# Substitutions in a minibinder against DarP

The target is the dual-action ribosomal maturation protein DarP from Methylococcales.

Target sequence: MDSEDYSEFDEHPRRPSKSSQKRDSEALQSVGEALIALPRERLTEFDLPPDLLEAVTVAQTLSTHRGAYKRQRKYIGKLLRDIDATPISEKLASLNQQSAEAIHAQHLIERWRDRLLAGDDHDINALMAEHPDADRQKLRQLVRDGRKERQEAAAPRAARLLFRYLRELQQQTQE

Starting binder sequence: MSEEEKREKTIERIKELAKEAMEYGDLDEAIEKARQIAEESDDPVLYRMAKNPFGFLELLLQAAEEEEEEEQ

In silico complex, binder last:
């Protein structure tokens, strides 16, 4: 168990519990770190207050060495405490969920491709059960050619075409 | 070439890897290659992104959105 990080108490009239105060501070630091890690194009979509956007942009230019980066990160945390950071946190969570879903969808298609290339007609039948409009002859041809490419360690042209076709099938049924 | 221009060129290389993976598969290989490119750069922004998978996931999602728009 790692050590707890106690911060210096503020001059607030009422003090939250040490456990609650630590969790709130860590959450805002995590928000700040997530903003710093975003690509610039994505960062500009957040409608950040100008002082926060500038502070994050400065942090992006700093090494993770002790000193300047650490001070900038704490400054960003302070700016986040001075505003309602909830919309920012919700957008980050939404983007993280979208990213995870996109990666999962991609892996499903990749697993189908690999299953078809390693399997037999039973696997083609399983795909057709999920995608009844799929072209069986096209699937059989792409699978045969893809298997040949793998056996010969050739460029995976047919495997790539199979992946693209599976992606198209997935998009057609995503209602 | 300025450091900002060099960074943008490296980001475009990473986006091209992501676009290729979204088109043809092998996303995990593209992510690992992109991390290696970012870690081997002398750019503190890219190094930080390589250490934080959230930043790379967002870059890959952004590349996928760009690919869909170009196909329209």
């Amino acid at each position: 168990m790692d050590s707890e990080d106690y911060s210096e108490f503020d001059e607030h009239p009422r003090r939250p519990s040490k456990s609650s105060q630590k969790r709130d501070s860590e959450a805002l630091q995590s928000v700040g770190e997530a903003l710093i890690a975003l690509p610039r194009e994505r960062l500009t979509e957040f409608d950040l207050p100008p002082d926060l956007l500038e502070a994050v942009t400065v942090a992006q230019t700093l090494s993770t060495h002790r000193g300047a980066y650490k001070r900038q990160r704490k400054y960003i945390g302070k700016l986040l405490r001075d505003i309602d950071a909830t919309p920012i946190s919700e957008k980050l969570a939404s983007l993280n969920q979208q990213s995870a879903e996109a990666i999962h969808a991609q892996h499903l298609i990749e697993r189908w491709r690999d299953r078809l290339l390693a399997g037999d007609d039973h696997d083609i039948n399983a795909l057709m059960a999920e995608h009844p409009d799929a072209d069986r002859q096209k699937l059989r041809q792409l699978v045969r050619d893809g298997r040949k490419e793998r056996q010969e360690a050739a460029a995976p042209r047919a495997a790539r075409l199979l992946f693209r076709y599976l992606r198209e099938l997935q998009q057609q049924t995503q209602e | 070439m300025s450091e900002e221009e060099k960074r943008e060129k490296t980001i475009e290389r990473i986006k091209e890897l992501a676009k290729e993976a979204m088109e043809y598969g092998d996303l995990d290989e593209a992510i690992e290659k992109a991390r290696q490119i970012a870690e081997e750069s002398d750019d503190p922004v890219l190094y930080r992104m390589a250490k934080n998978p959230f930043g790379f996931l967002e870059l890959l999602l952004q590349a996928a959105e760009e690919e869909e728009e170009e196909e329209q």

All structures and binding effects described here are computed rather than measured.

## Y24->F, V45->Q, E58->Q and L59->F

In the starting binder, Y24 contacts target R113 and R160, V45 meets target Q60, L59 meets target P39, and E58 pairs with target R42.

Predicted binding with these substitutions improves, and the variant becomes the template for further changes. Binder F24 lies against target R160 and R164, Q45 hydrogen-bonds to target R40, and F59 stays on P39. Binder Q58 loses the salt bridge but bonds to the backbone of target L95. A neutral amide may suit this partly nonpolar patch, although no substitution is isolated.

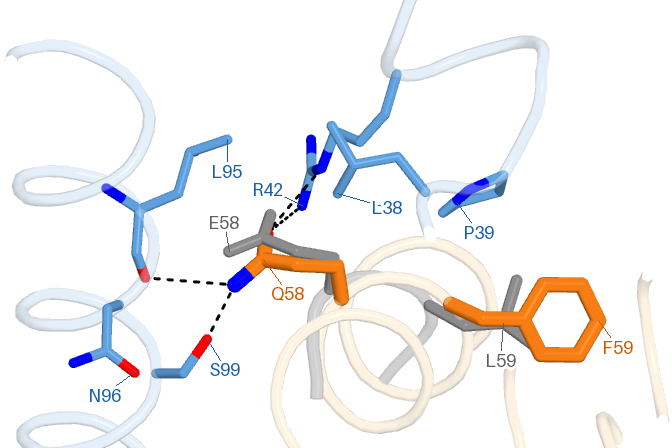
E58->Q and L59->F, with old side chains gray, new ones orange, and target residues including P39, R42 and L95 blue. Here and below, any dashes link polar atoms that lie close in one sampled model; the description keeps to bonds found in a majority of the models.

## Q45->W and F54->M

Binder Q45 bonds to target R40, while F54 sits among target L38, L92, L95 and N96.

The predicted verdict is an equivalent binder, so the template stays. Binder M54 keeps only N96, whereas W45 bonds to the target's I36 backbone and touches its P39 and Q60. Gain and loss may cancel.

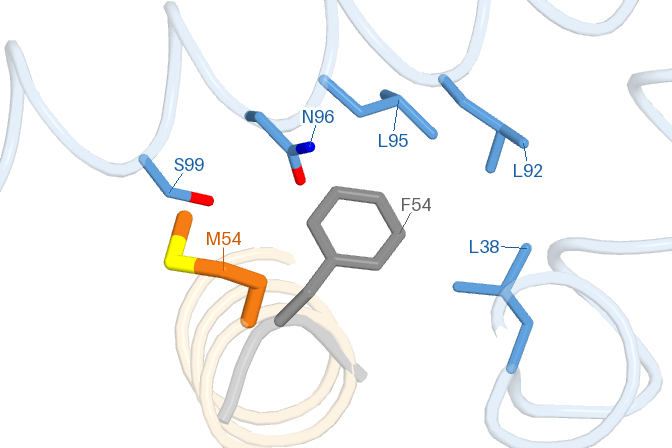
F54->M beside target L38, L92, L95 and N96.

## M22->L, F24->W, I37->V and R48->L

Binder M22 rests on target Q106, F24 on target R160 and R164, and R48 bonds to the target backbone at Q60 and L62. Binder I37 makes no lasting contact.

Modelled affinity comes out behind the template's. Binder L22 leaves Q106 and W24 leaves R164. L48 still touches the target, but its side chain cannot donate hydrogen bonds. Any of these losses could matter.

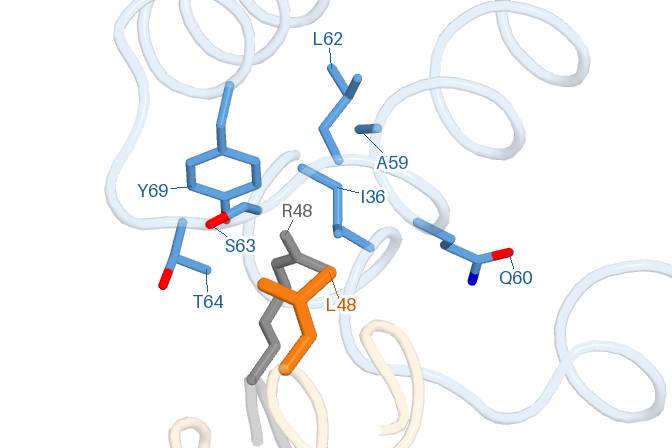
R48->L near target Q60, L62, T64 and Y69.

## L27->I and Q62->M

Binder L27, in helix 2, touches target I103 and Q106; Q62, in helix 4, hydrogen-bonds to target E41.

Computed binding improves, and both substitutions join the template. Binder I27 keeps Q106 but loses I103, while M62 lies across target P39, E41 and R42. Methionine plausibly suits the proline ring and the hydrocarbon stems of these charged residues, though the credit cannot be divided.

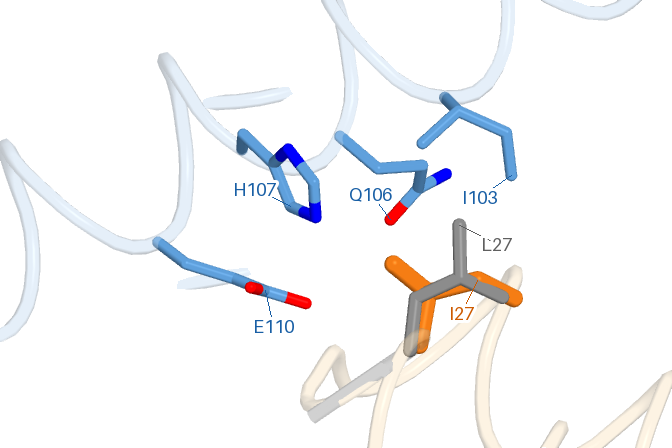
L27->I near target I103, Q106 and E110.

## E23->D and R48->L

Binder E23 forms a salt bridge with target R164, and R48, in helix 3, now bonds to the target backbone at I36 and Q60.

The prediction is an impaired binder. Binder D23 keeps the bridge, while L48 merely leans on target I36, T64 and Y69. The missing hydrogen bonds are a likely cost.

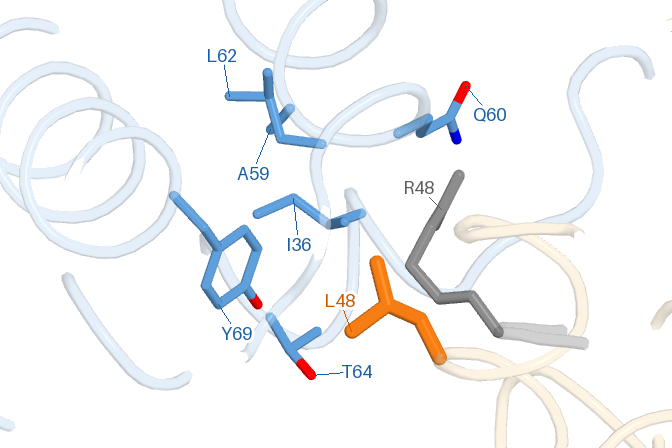
R48->L beside target I36, Q60, T64 and Y69.

## A21->V and E23->D

In helix 1, binder A21 grazes target Q106 and F163, and E23 lies along target R164.

Expected affinity falls behind the template's. The binder's V21 backbone bonds to Q106 and D23 retains its salt bridge, but neither D23 nor F24 rests against R164. Aspartate may be too short to preserve that fit.

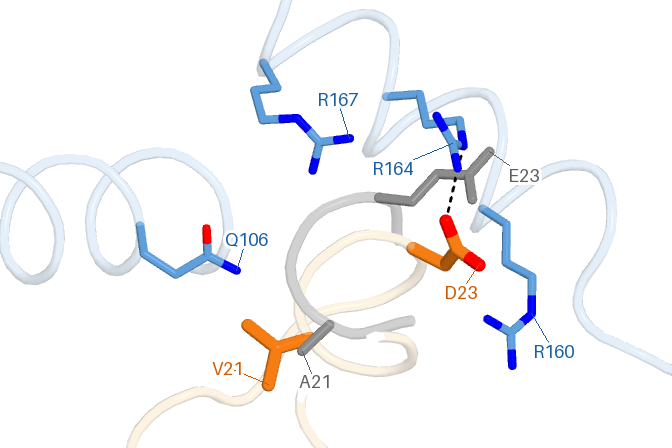
E23->D and A21->V with target Q106, R160 and R164.

## A21->V and M22->L

Beside the lightly engaged A21, binder M22 rests on target Q106, and its backbone bonds to target Q106 and R167.

Predicted binding worsens. Binder V21 takes over the Q106 contacts, L22 keeps only R167, and packing against target R164 disappears. The branched side chains may seat helix 1 less well.

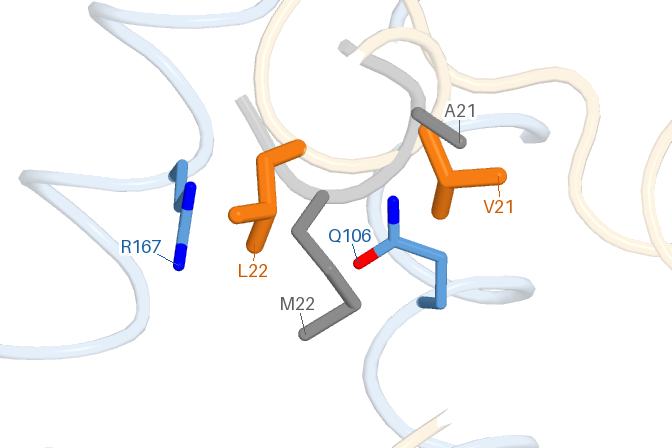
M22->L and A21->V beside target Q106 and R167.

## M22->L and F24->T

Binder M22 engages target Q106 and R167, while F24 covers target R160 and R164.

The computed verdict is an impaired binder. Binder L22 loses Q106, and T24 loses R164 despite gaining a backbone bond to target R113. Threonine is probably too small to span both arginines.

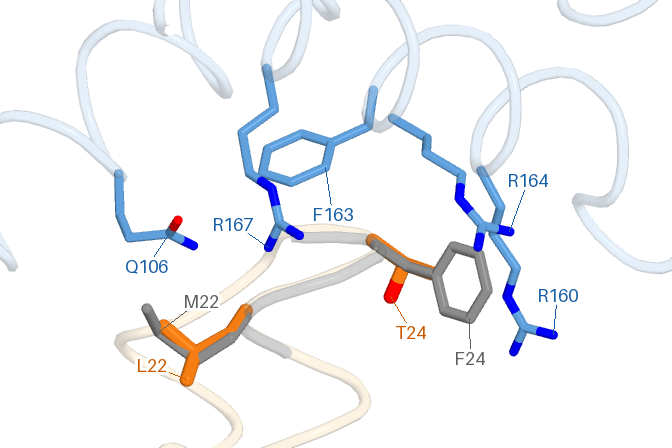
F24->T and M22->L with target Q106, R160 and R164.

## R48->F, F54->Y, G55->Y and F59->W

Binder R48 bonds to the target backbone, F54 occupies the target's leucine patch, G55 skims target A37 and P39, and F59 touches P39.

Predicted affinity trails the template's, and the pose shifts. Binder F48 loses the hydrogen bonds, and Y54 leaves the leucines for target S99, A100 and I103. Binder Y55 meets target A34 and A37, while W59 keeps P39. The added bulk may displace helix 4.

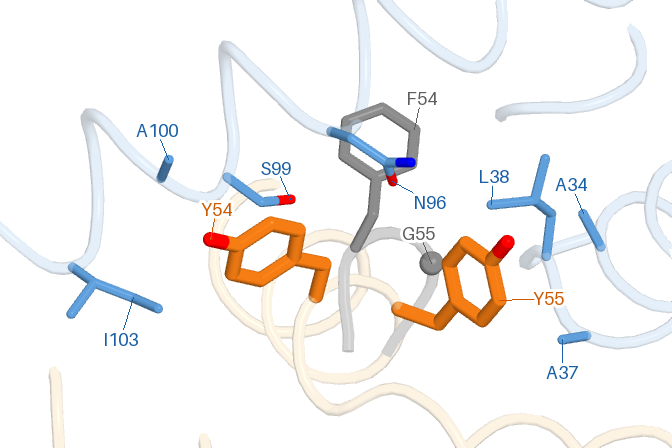
F54->Y and G55->Y near target A34, A37 and I103, with the old binder laid onto the new pose.

## M22->L and D28->P

Binder M22 contacts target Q106 and R167, and D28 hydrogen-bonds to target H107.

Modelled binding worsens sharply. Binder L22 scarcely reaches the target, and P28 has no stable contact. Proline removes a hydrogen-bonding side chain and may also disturb helix 2.

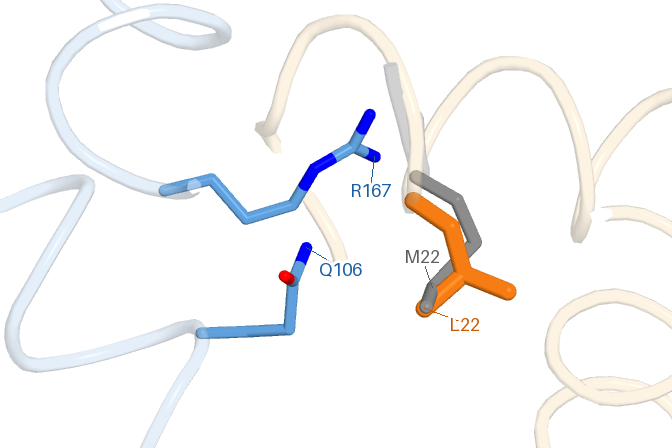
M22->L beside target Q106 and R167.

## A21->I, M22->R, I31->L and L57->F

Binder A21 and M22 face target Q106, I31 grazes target I103, and L57 touches target S99 and I103.

The prediction is a severely impaired binder. Binder R22 sits against target R167, where like charges probably repel. Binder I21 engages Q106, F57 adds target A102, and L31 lacks a lasting contact.

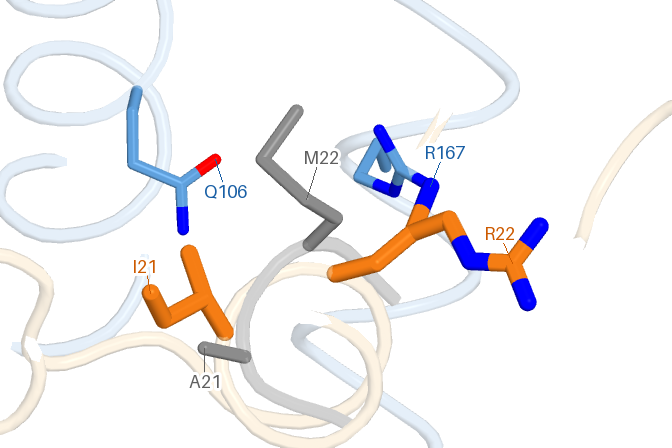
M22->R and A21->I beside target Q106 and R167.

## R48->Y and L57->Y

Binder R48 bonds to the target backbone, and L57 spans target S99 and I103.

Computed affinity comes out behind the template's. Binder Y48 lies on target I36 and Y69 without those bonds, and Y57 loses I103. Tyrosine apparently cannot reproduce arginine's flexible, branched hydrogen bonding.

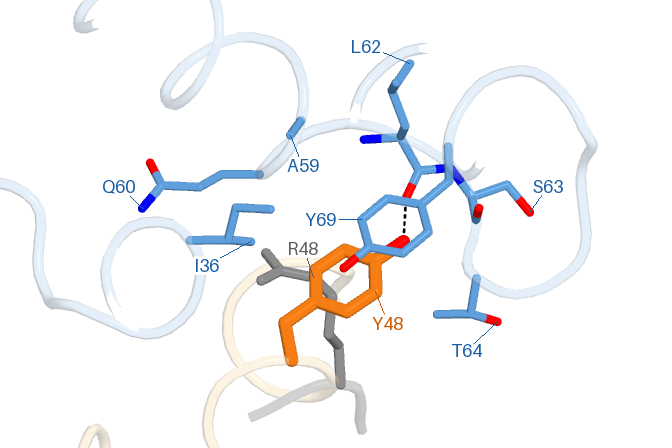
R48->Y near target I36, Q60 and Y69.

## D26->N, I27->L, R48->L and L61->N

Binder D26 pairs with target R113, I27 touches target Q106, R48 holds the target backbone, and L61 meets target S99.

Predicted binding worsens greatly. Binder N26 loses the salt bridge, L48 loses the hydrogen bonds, and N61 hardly reaches S99. Together these losses seem to outweigh L27's added contacts with target I103 and H107.

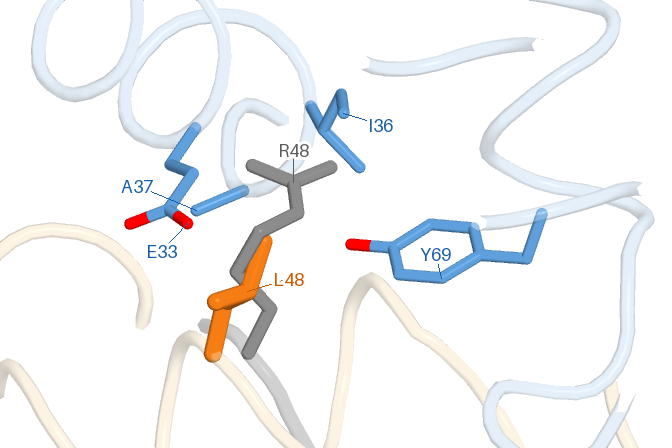
R48->L near target E33 and I36, with the old binder laid onto the new pose.

## I27->K and E68->S

Binder I27 rests on target Q106, and E68 pairs with target R167.

The modelled verdict is a much poorer binder. Binder K27 gains a hydrogen bond to target H107 and a salt bridge with target E110, while S68 disengages. Contacts alone do not explain so large a decline; stripping water from lysine may contribute.

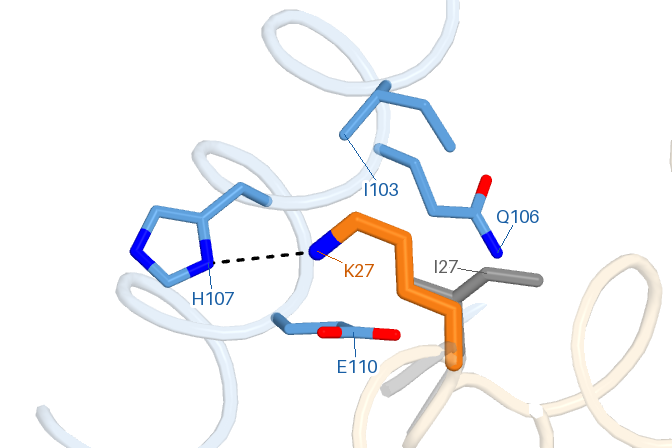
I27->K beside target Q106, H107 and E110.

## E20->L, F24->L, G25->P and E68->R

Binder E20 and E68 pair with target R160 and R167, respectively. Binder F24 covers target R160 and R164, and G25, in the following loop, brushes target R113 and its neighbours.

Expected affinity falls far behind the template's. Both bridges vanish and binder L24 makes only glancing contact. The binder's P25 backbone bonds to R113, but D26 loses its bridge there, perhaps because proline reshapes the loop.

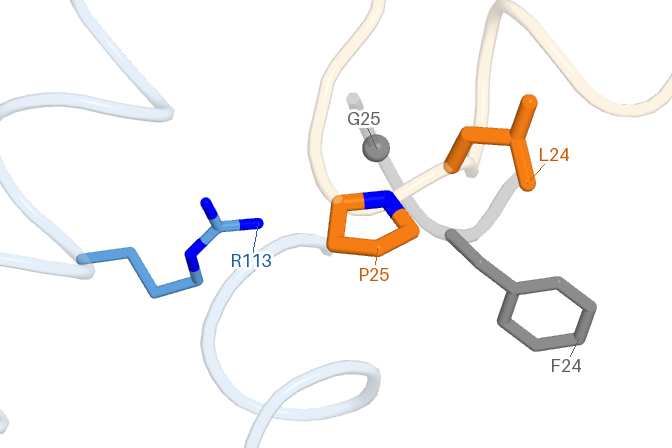
F24->L and G25->P near target R113, with the old binder laid onto the new pose.

## D26->Q and R48->L

Binder D26 pairs with target R113, and R48 bonds to the target backbone.

Computed binding worsens. Binder Q26 keeps a backbone bond to target E110 but lacks the salt bridge, and L48 touches only target Y69. Either polar loss could be responsible.

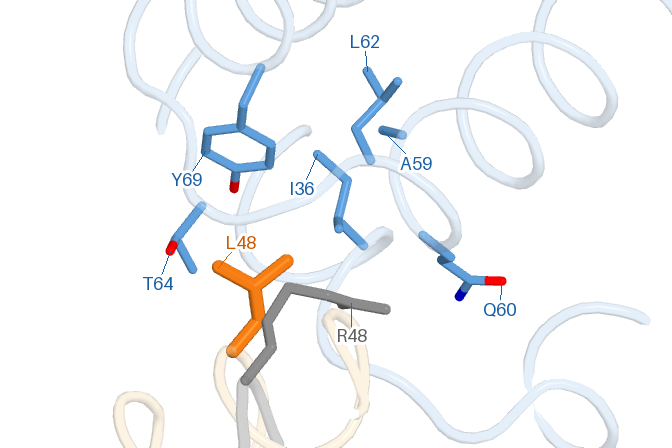
R48->L near target I36, Q60 and Y69.

## E23->W and L57->H

Binder E23 pairs with target R164, and L57 touches target S99 and I103.

The prediction is an impaired binder. Binder W23 lies on R164 without a complementary charge, and H57 keeps only I103. Lost attraction and reduced packing may both contribute.

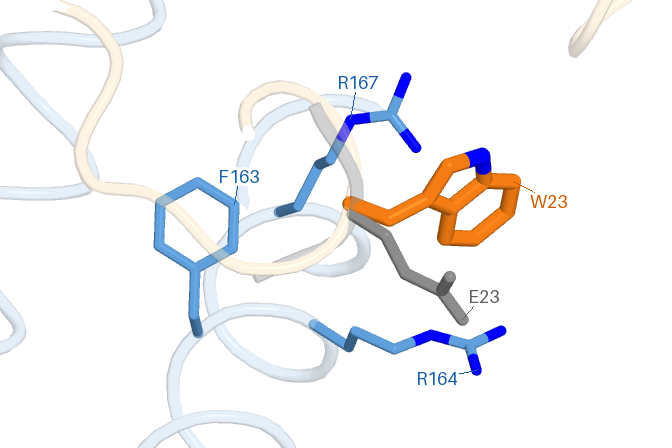
E23->W beside target F163, R164 and R167.

## The resulting design and the target's preferences

The best design carries Y24->F, L27->I, V45->Q, E58->Q, L59->F and Q62->M. It is predicted to bind far better than the start, with a confidently modelled interface.

Final binder sequence: MSEEEKREKTIERIKELAKEAMEFGDIDEAIEKARQIAEESDDPQLYRMAKNPFGFLQFLLMAAEEEEEEEQ

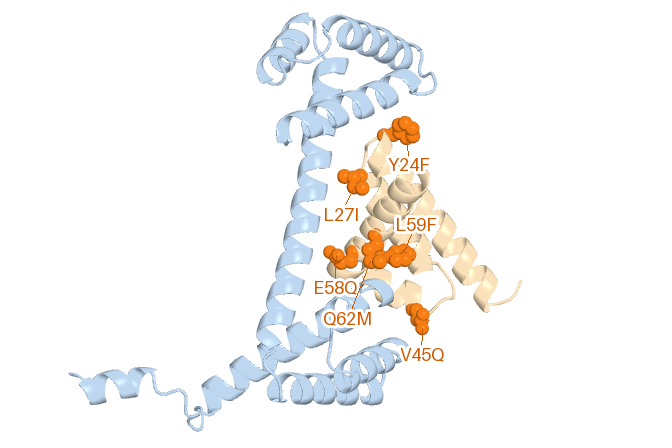
The final complex, with the target pale blue, the binder pale orange and substituted side chains as orange spheres.

Against the target's R113, R160, R164 and R167, the predictions favor acidic binder residues at 20, 23, 26 and 68, with phenylalanine at 24. Along target Q106, H107 and E110, they favor binder M22, I27 and D28. The target surface spanning L38, P39, L95 and I103 suits nonpolar binder F54, L57, F59, L61 and M62, with a neutral amide at 58. Arginine at binder position 48 supplies hydrogen bonds to the target backbone.

The predictions disfavor leucine or aromatic rings at binder position 48, leucine or arginine at 22, lysine at 27, proline at 25 or 28, added bulk around 54 and 55, and removal of the acidic side chains. Because every variant combines substitutions, these preferences remain inferences, best supported at 22 and 48, where replacement repeatedly accompanies weaker predicted binding.